Engineer: The target is a bacterial VOC family protein: MARTSEKRSTSTRNSDKRPPVAVGHVRLPVKDVGAAARWLETVGLRPIVTMAELAVLELRGGTHVVVRSGDEPPKPGAIAPFDLMVDDVDAAHRDYAAKGLSPAPIKRGRIHDSFELPGPDGWTFTVNSSHASGKPI

The starting minibinder is: SARALLASFAAYLEGYRPYFNEESARVARRIRELLENGTPAEQERFRDRAENLAINLYYAKERAEAAEERGEQ

Structure prediction before any mutation:
Amino acid sequence: MARTSEKRSTSTRNSDKRPPVAVGHVRLPVKDVGAAARWLETVGLRPIVTMAELAVLELRGGTHVVVRSGDEPPKPGAIAPFDLMVDDVDAAHRDYAAKGLSPAPIKRGRIHDSFELPGPDGWTFTVNSSHASGKPI
Amino acid sequence: SARALLASFAAYLEGYRPYFNEESARVARRIRELLENGTPAEQERFRDRAENLAINLYYAKERAEAAEERGEQ
Repeated sequence: MARTSEKRSTSTRNSDKRPPVAVGHVRLPVKDVGAAARWLETVGLRPIVTMAELAVLELRGGTHVVVRSGDEPPKPGAIAPFDLMVDDVDAAHRDYAAKGLSPAPIKRGRIHDSFELPGPDGWTFTVNSSHASGKPI
Repeated sequence: SARALLASFAAYLEGYRPYFNEESARVARRIRELLENGTPAEQERFRDRAENLAINLYYAKERAEAAEERGEQ
């Protein structure tokens, strides 16, 4: 018997189907707030607040990374508490390499193309494509 | 420390005074009161409020500058 009952209105809806909740702020504890803020700006975030003990930088969509000084450094090689997503992983990789950020080689995955990027204080960031569907972010 | 951070906010917000509304003025005044007479716990609890004000004032300034470029104000 043919499958005909999966008629949830997934294809004809023209309203926003995104979840009603988003991440508002993510936090990055570092020893040197100024250096971390400069790194984030170099990566492509927009500085909003810049103070000696605090920086706030904007991600696409109007959410923020909050950079505060922390009492404990991360363990060497610690994975950052959030990752980054870009429209074009190849372009980002070339840009970051040209800026001396030492991105790792791109891994081509079934869901994401991605690369690791050394960050402030030994944090390791992952930079991901939205490549699972080919959609821009 | 919470005290050092609030002092930094007090100085930082001086540059945004032209963009204050009544709420911004109240928050800025509260920061100064907490620096003078607040406990460490009170100062720590107010940290997020001060941070949000600084963010909001950045965007208020951006909106005002965009309006000036269009000749609206």

Analyst: All structures and binding outcomes here are computed, not measured.

Engineer: Might the F9V, R47Y, E51F variant bind the target more poorly?

Analyst: Yes, far poorer binding is expected. In the starting template, binder Phe9 rests on target Met51 and Leu54, while binder Arg47 and Glu51 flank target Arg68, the glutamate forming a salt bridge. The variant cannot be placed reliably, and no single substitution can be blamed.

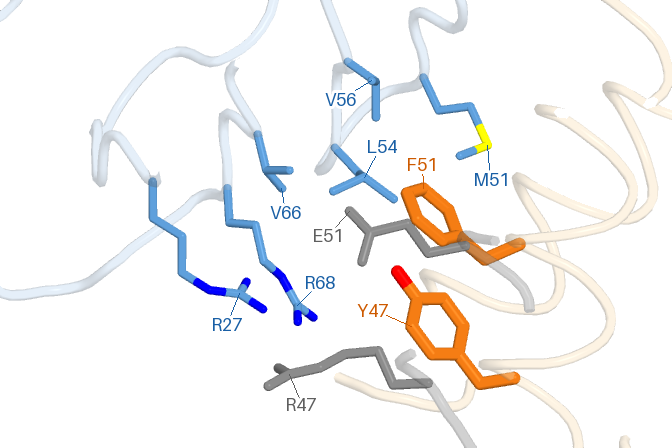
E51F and R47Y, old side chains gray and new ones orange, are shown with target residues including Leu54 and Arg68 in blue. Each close-up shows one of several predicted models, with close polar atoms joined by dashes; the text counts only contacts that most of the models share.

Engineer: Are R47D and I55L together a gain in affinity?

Analyst: No, predicted affinity falls sharply. R47D removes a positive charge beside target Arg68, and I55L reshapes the side chain lying against target Val56. Without a dependable model of the complex, the cause stays open.

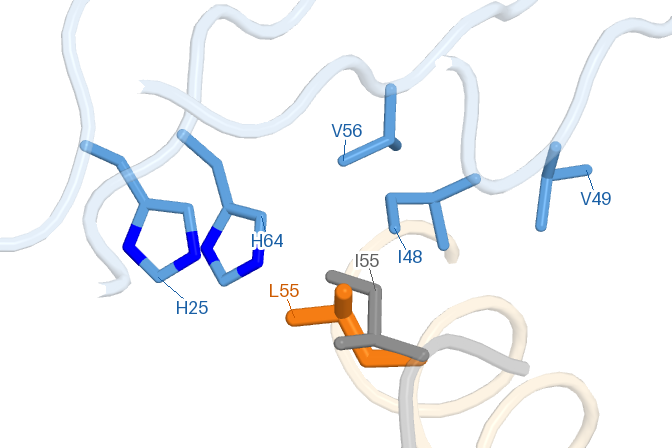
I55L is shown with target Ile48, Val49 and Val56.

Engineer: What's the likely effect of A4Q, F9Y and I55S?

Analyst: Likely a large loss in binding, with no clear bound arrangement. Binder Ala4 only grazes target Glu53, but the other two substitutions put hydroxyls into hydrophobic contacts, which may be costly.

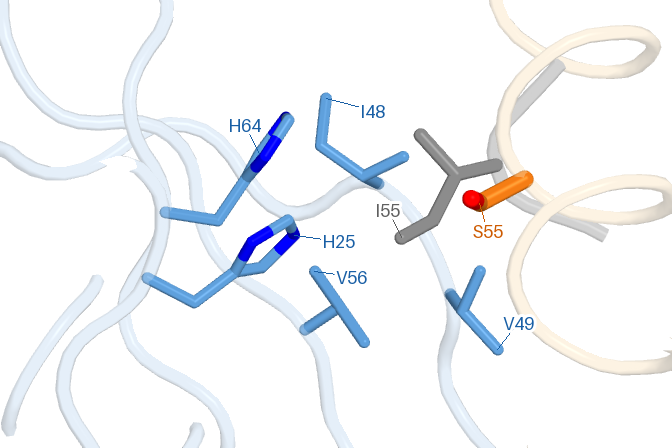
I55S, overlaid on the template's pose, is shown with target Val49 and Val56.

Engineer: Does the F46L, Y58H variant weaken or strengthen the association?

Analyst: It is predicted to weaken it. Binder Phe46 has no lasting target contact, whereas binder Tyr58 leans on target Ile48. The variant's placement is too uncertain to say what histidine does there.

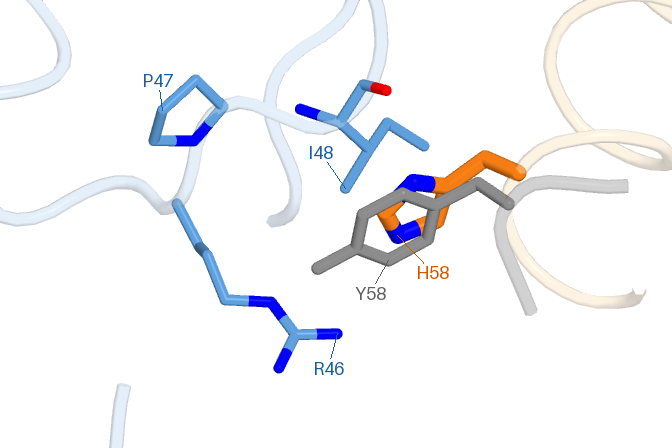
Y58H is shown with target Arg46, Pro47 and Ile48.

Engineer: Is Y58H with E69R harmful or helpful to the complex?

Analyst: Harmful, as modelled. Binder His58 still touches target Ile48 and hydrogen-bonds to its backbone, while position 69 stays out of steady contact. Binder Glu51 gains a salt bridge to target Arg27, but binder Tyr12 and Tyr59 lose packing against target Val49 and Glu58, respectively. Histidine is a suspect in both variants, though neither isolates it.

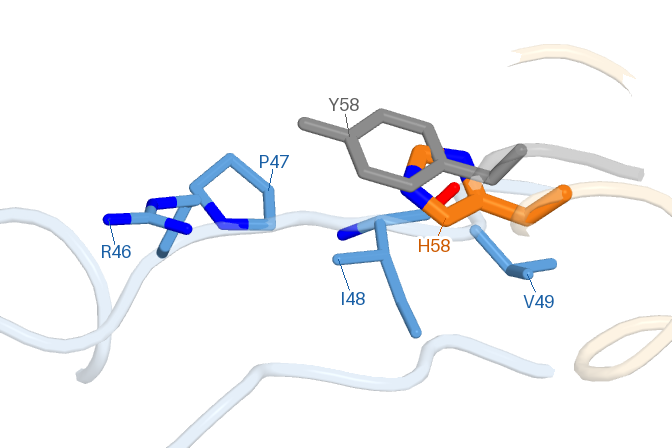
Y58H is shown with target Arg46, Ile48 and Val49.

Engineer: Would you expect L5Y and S8Q to help the binder engage the target?

Analyst: Yes, they are expected to help. Binder Leu5 and Ser8 only brush the surface. The new Tyr5 lies against target Glu53 and Leu54 and hydrogen-bonds to Arg68; the new Gln8 meets target Met51 and bonds to the backbone of loop residues Ala52 and Glu53. Longer reach plausibly explains the gain, and this variant becomes the template.

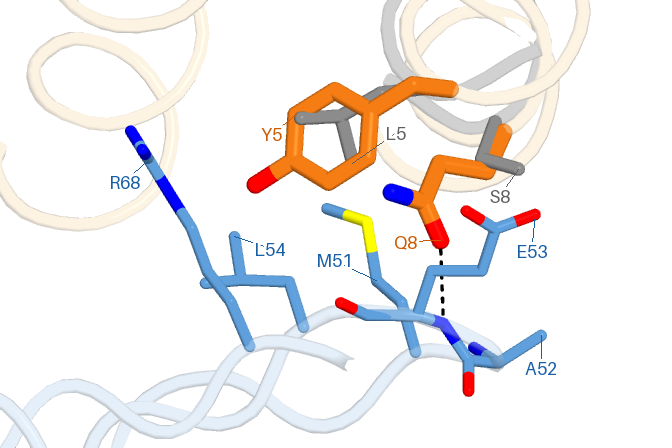
L5Y and S8Q are shown with target Met51, Ala52, Glu53, Leu54 and Arg68.

Engineer: Might the Y58Q variant bind more poorly?

Analyst: No, it is predicted to bind better, so Y58Q joins the template. Glutamine sits against target Ile48 as tyrosine does, and the contacts alone do not explain the improvement.

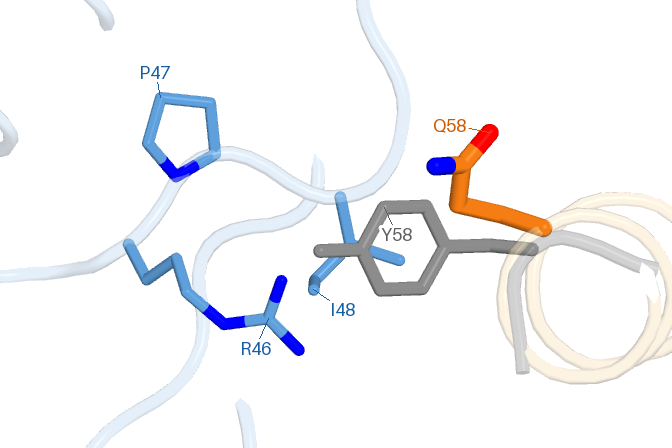
Y58Q is shown with target Arg46, Pro47 and Ile48.

Engineer: Do F9Y, D48N and A54S raise affinity?

Analyst: No, computed affinity drops steeply, and no convincing complex emerges. D48N removes the charge pairing with target Arg27 and Arg68. F9Y and A54S add polarity where the binder meets target Met51, Leu54 and Val49. Any of these could contribute.

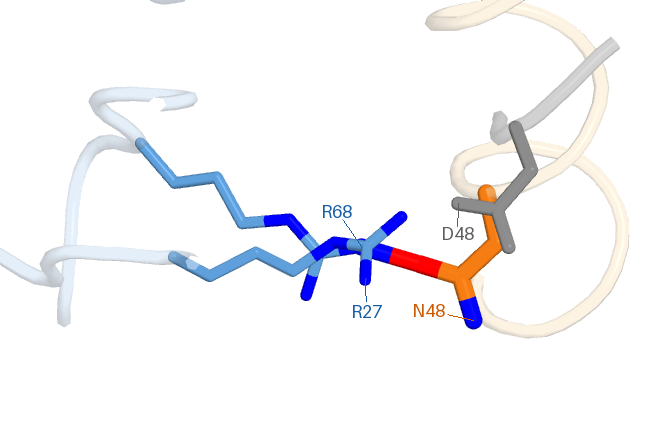
D48N is shown with target Arg27 and Arg68.

Engineer: What's the likely effect of Q58L?

Analyst: A large predicted loss. Leucine might seem a natural partner for target Ile48, yet the variant has no reliable docking. Glutamine's flexible shape and polar tip may suit this spot better than a branched hydrocarbon.

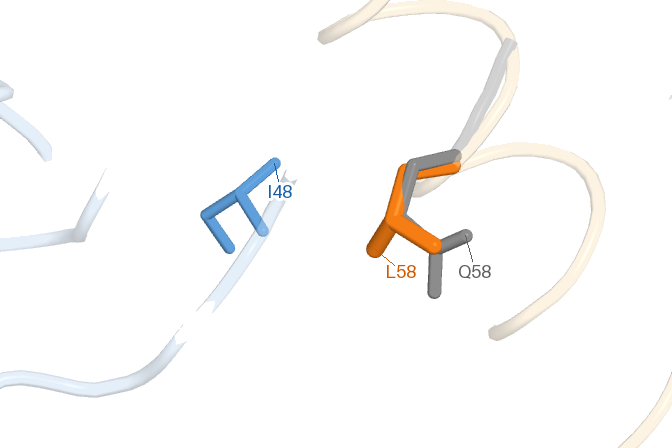
Q58L is shown with target Ile48.

Engineer: Do F9N and E51I weaken or strengthen the association?

Analyst: They weaken it greatly in the prediction. Binder Asn9 retains target Met51 but loses Leu54. Binder Ile51 still touches that leucine but cannot form the salt bridge to target Arg68. Binder Tyr5 also lets go of target Glu53 and Arg68, suggesting that the disruption spreads.

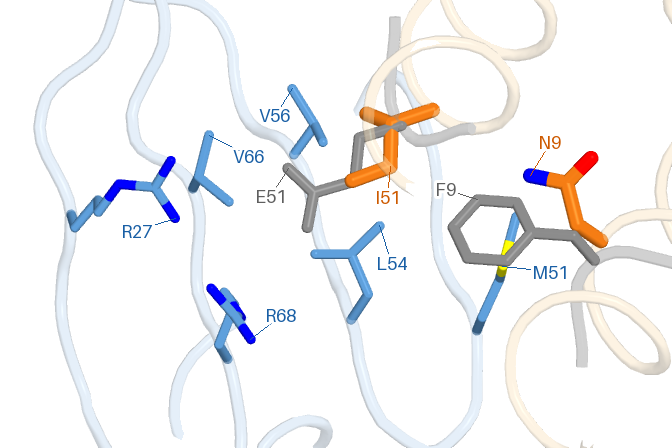
E51I and F9N are shown with target Met51, Leu54 and Arg68.

Engineer: Is the Y5H, D48L, A54W variant harmful or helpful?

Analyst: It is predicted to be very harmful, with no trustworthy bound structure. It shortens binder residue 5, removes an acid serving two target arginines, and puts a bulky ring where binder Ala54 meets target Val49. Crowding and lost charge are both plausible causes.

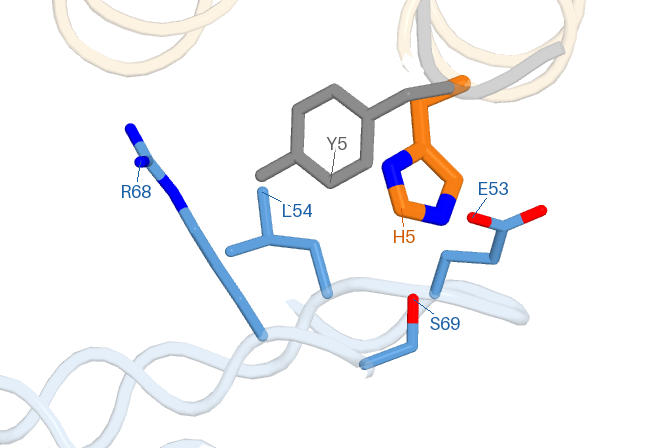
Y5H, overlaid on the template's pose, is shown with target Glu53, Leu54 and Arg68.

Engineer: Would you expect D48F and E62L to help engagement?

Analyst: No, they are expected to hinder it. Binder Asp48 pairs with target Arg27 and Arg68, and binder Glu62 with target Arg46. Their hydrophobic replacements hardly reach the target, so the missing salt bridges probably matter.

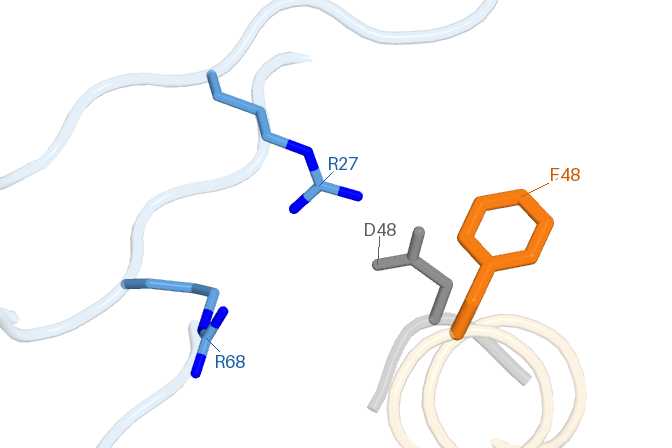
D48F is shown with target Arg27 and Arg68.

Engineer: Might the Y5W, Y12V, E62M variant bind more poorly?

Analyst: Yes, much poorer binding is expected. Binder Trp5 reaches target Met51 but gives up the hydrogen bond to Arg68. Binder Val12 loses target Val49 and only skims Met51, and binder Met62 cannot salt-bridge to target Arg46. The binder's Gln8 and Phe9 lose some packing too.

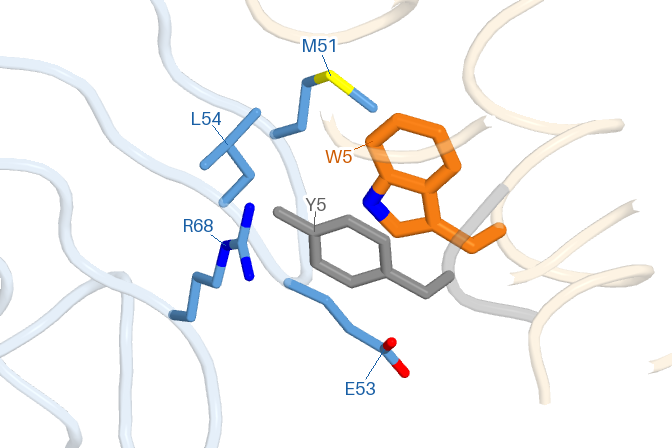
Y5W is shown with target Met51, Glu53, Leu54 and Arg68.

Engineer: Do Q8M, R47L and D48R bring a gain in affinity?

Analyst: No, predicted affinity is about unchanged, and the template stays. Binder Met8 keeps glutamine's packing without its backbone bonds. R47L removes a like charge near target Arg68, while D48R trades salt bridges for a like charge near target Arg27. Binder Tyr5 and Glu51 lose their bonds to target Arg68, though the tyrosine gains one to the target's Glu53 backbone. Opposing effects may cancel.

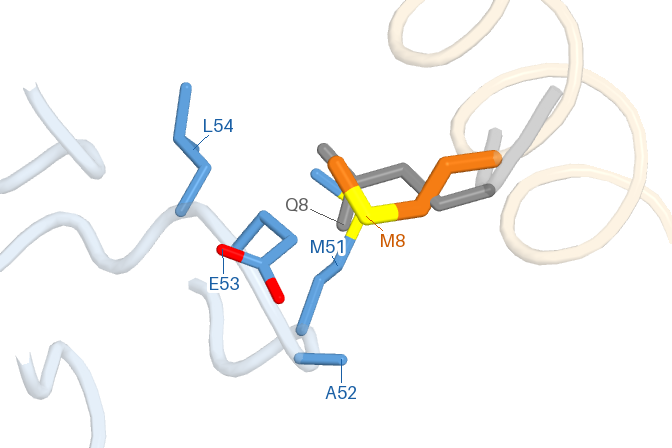
Q8M is shown with target Met51, Ala52 and Glu53.

Engineer: Does E51W weaken or strengthen the association?

Analyst: It greatly weakens the modelled association. Tryptophan keeps contact with target Leu54 and adds His25 and Val66, but the salt bridge to target Arg68 disappears, as does binder Tyr5's hold on target Glu53 and Arg68. Extra packing apparently cannot replace this polar network.

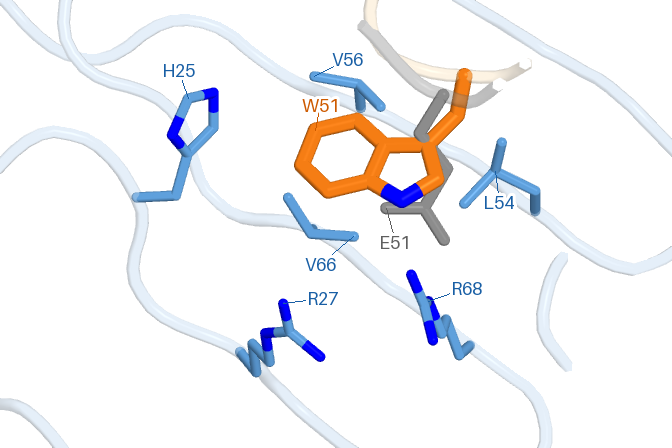
E51W is shown with target His25, Leu54, Val66 and Arg68.

Engineer: Are A4R, Y5L and R47L harmful or helpful?

Analyst: Helpful, by prediction, and all three enter the template. Binder Arg4 forms a salt bridge with target Glu53, which alanine scarcely reaches. Binder Leu5 keeps tyrosine's packing without its hydrogen bond, and R47L removes a positive charge beside target Arg68. That arginine now pairs with binder Glu44, leaving binder Asp48 and Glu51 paired with target Arg27. Better charge matching may explain the gain, but no substitution is isolated.

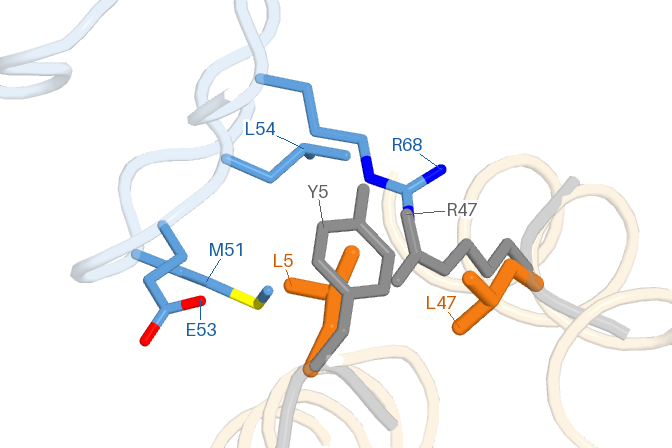
Y5L and R47L are shown with target Glu53, Leu54 and Arg68.

Engineer: Would you expect Y12L and E51F to help engagement?

Analyst: No, weaker engagement is expected. Binder Leu12 keeps target Met51 but loses Val49. Binder Phe51 spreads over target His25, Leu54, Val56 and Val66, yet the salt bridges from binder positions 44, 48 and 51 vanish, which may outweigh that packing.

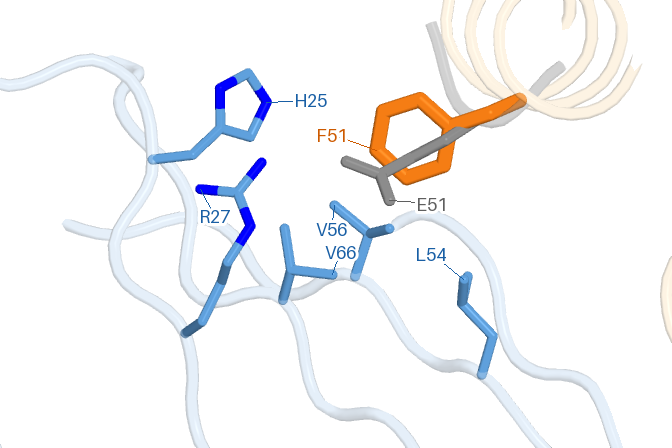
E51F is shown with target His25, Arg27, Leu54, Val56 and Val66.

Engineer: Might the Q8I, F9L, Y59H variant bind more poorly?

Analyst: Yes, far poorer binding is predicted, and its position on the target is unresolved. Isoleucine cannot make binder Gln8's hydrogen bonds to target Glu53, and F9L removes an aromatic ring. Histidine may be too short to replace binder Tyr59, which touches target Ile48 and hydrogen-bonds to Glu58 and His64.

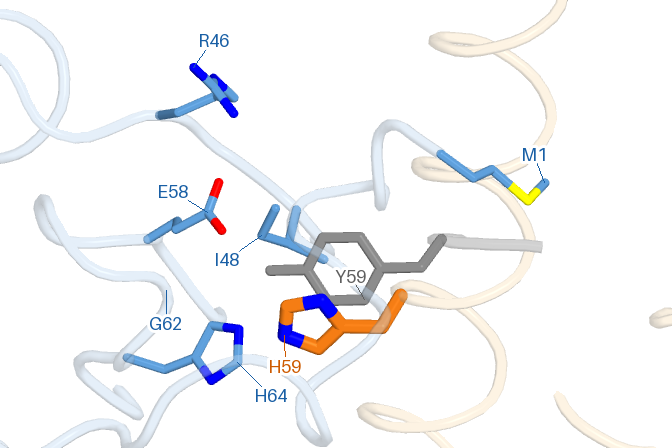
Y59H is shown with target Ile48, Glu58 and His64.

Engineer: What's the likely effect of Y12A?

Analyst: A predicted loss in binding. Binder Tyr12 covers target Val49 and Met51, whereas alanine just grazes the methionine. Binder Gln8 also loses a hydrogen bond to target Glu53, and binder Ala54 its contact with target Val49, so the ring may help seat both helices.

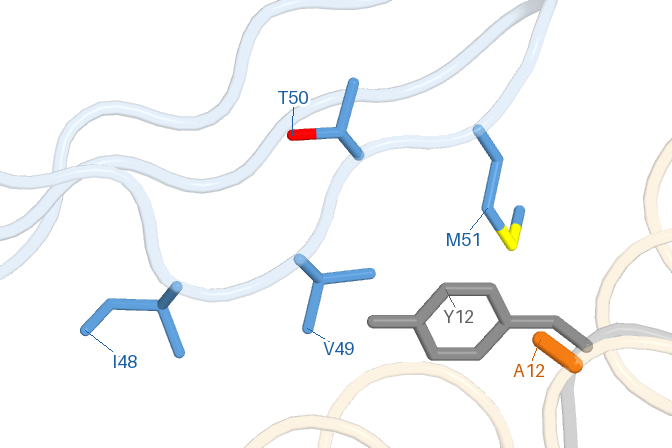
Y12A is shown with target Val49, Thr50 and Met51.

Engineer: Which design is best overall?

Analyst: The template carrying A4R, S8Q, R47L and Y58Q, with Leu5 restored, is predicted to bind far better than the start: SARRLLAQFAAYLEGYRPYFNEESARVARRIRELLENGTPAEQERFLDRAENLAINLQYAKERAEAAEERGEQ

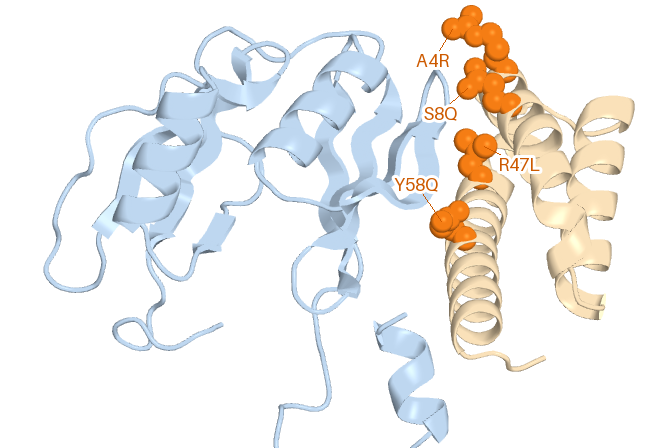
The final complex shows the target in pale blue and the binder in pale orange, with side chains that differ from the start as orange spheres.

Engineer: What does this target want from a binder?

Analyst: The predictions favor hydrophobic cover for the target's strands, supplied by the binder's first and third helices. That means aromatic binder Phe9 and Tyr12 over target Val49, Met51 and Leu54, with binder Leu5 and a small Ala54 alongside, and binder Ile55 on target Val56.

Around that patch, they favor polar partners: binder Gln8 at the target's Glu53 loop, binder Gln58 beside target Ile48, and binder Tyr59 bonding to target Glu58 and His64. Binder Arg4 complements target Glu53, while binder Glu44, Asp48, Glu51 and Glu62 meet the target's arginines, with position 47 uncharged.

Single substitutions argue against tryptophan at binder position 51, leucine at 58 and alanine at 12. Grouped substitutions suggest, less firmly, avoiding polar groups in the hydrophobic patch and hydrophobic replacements for the acids.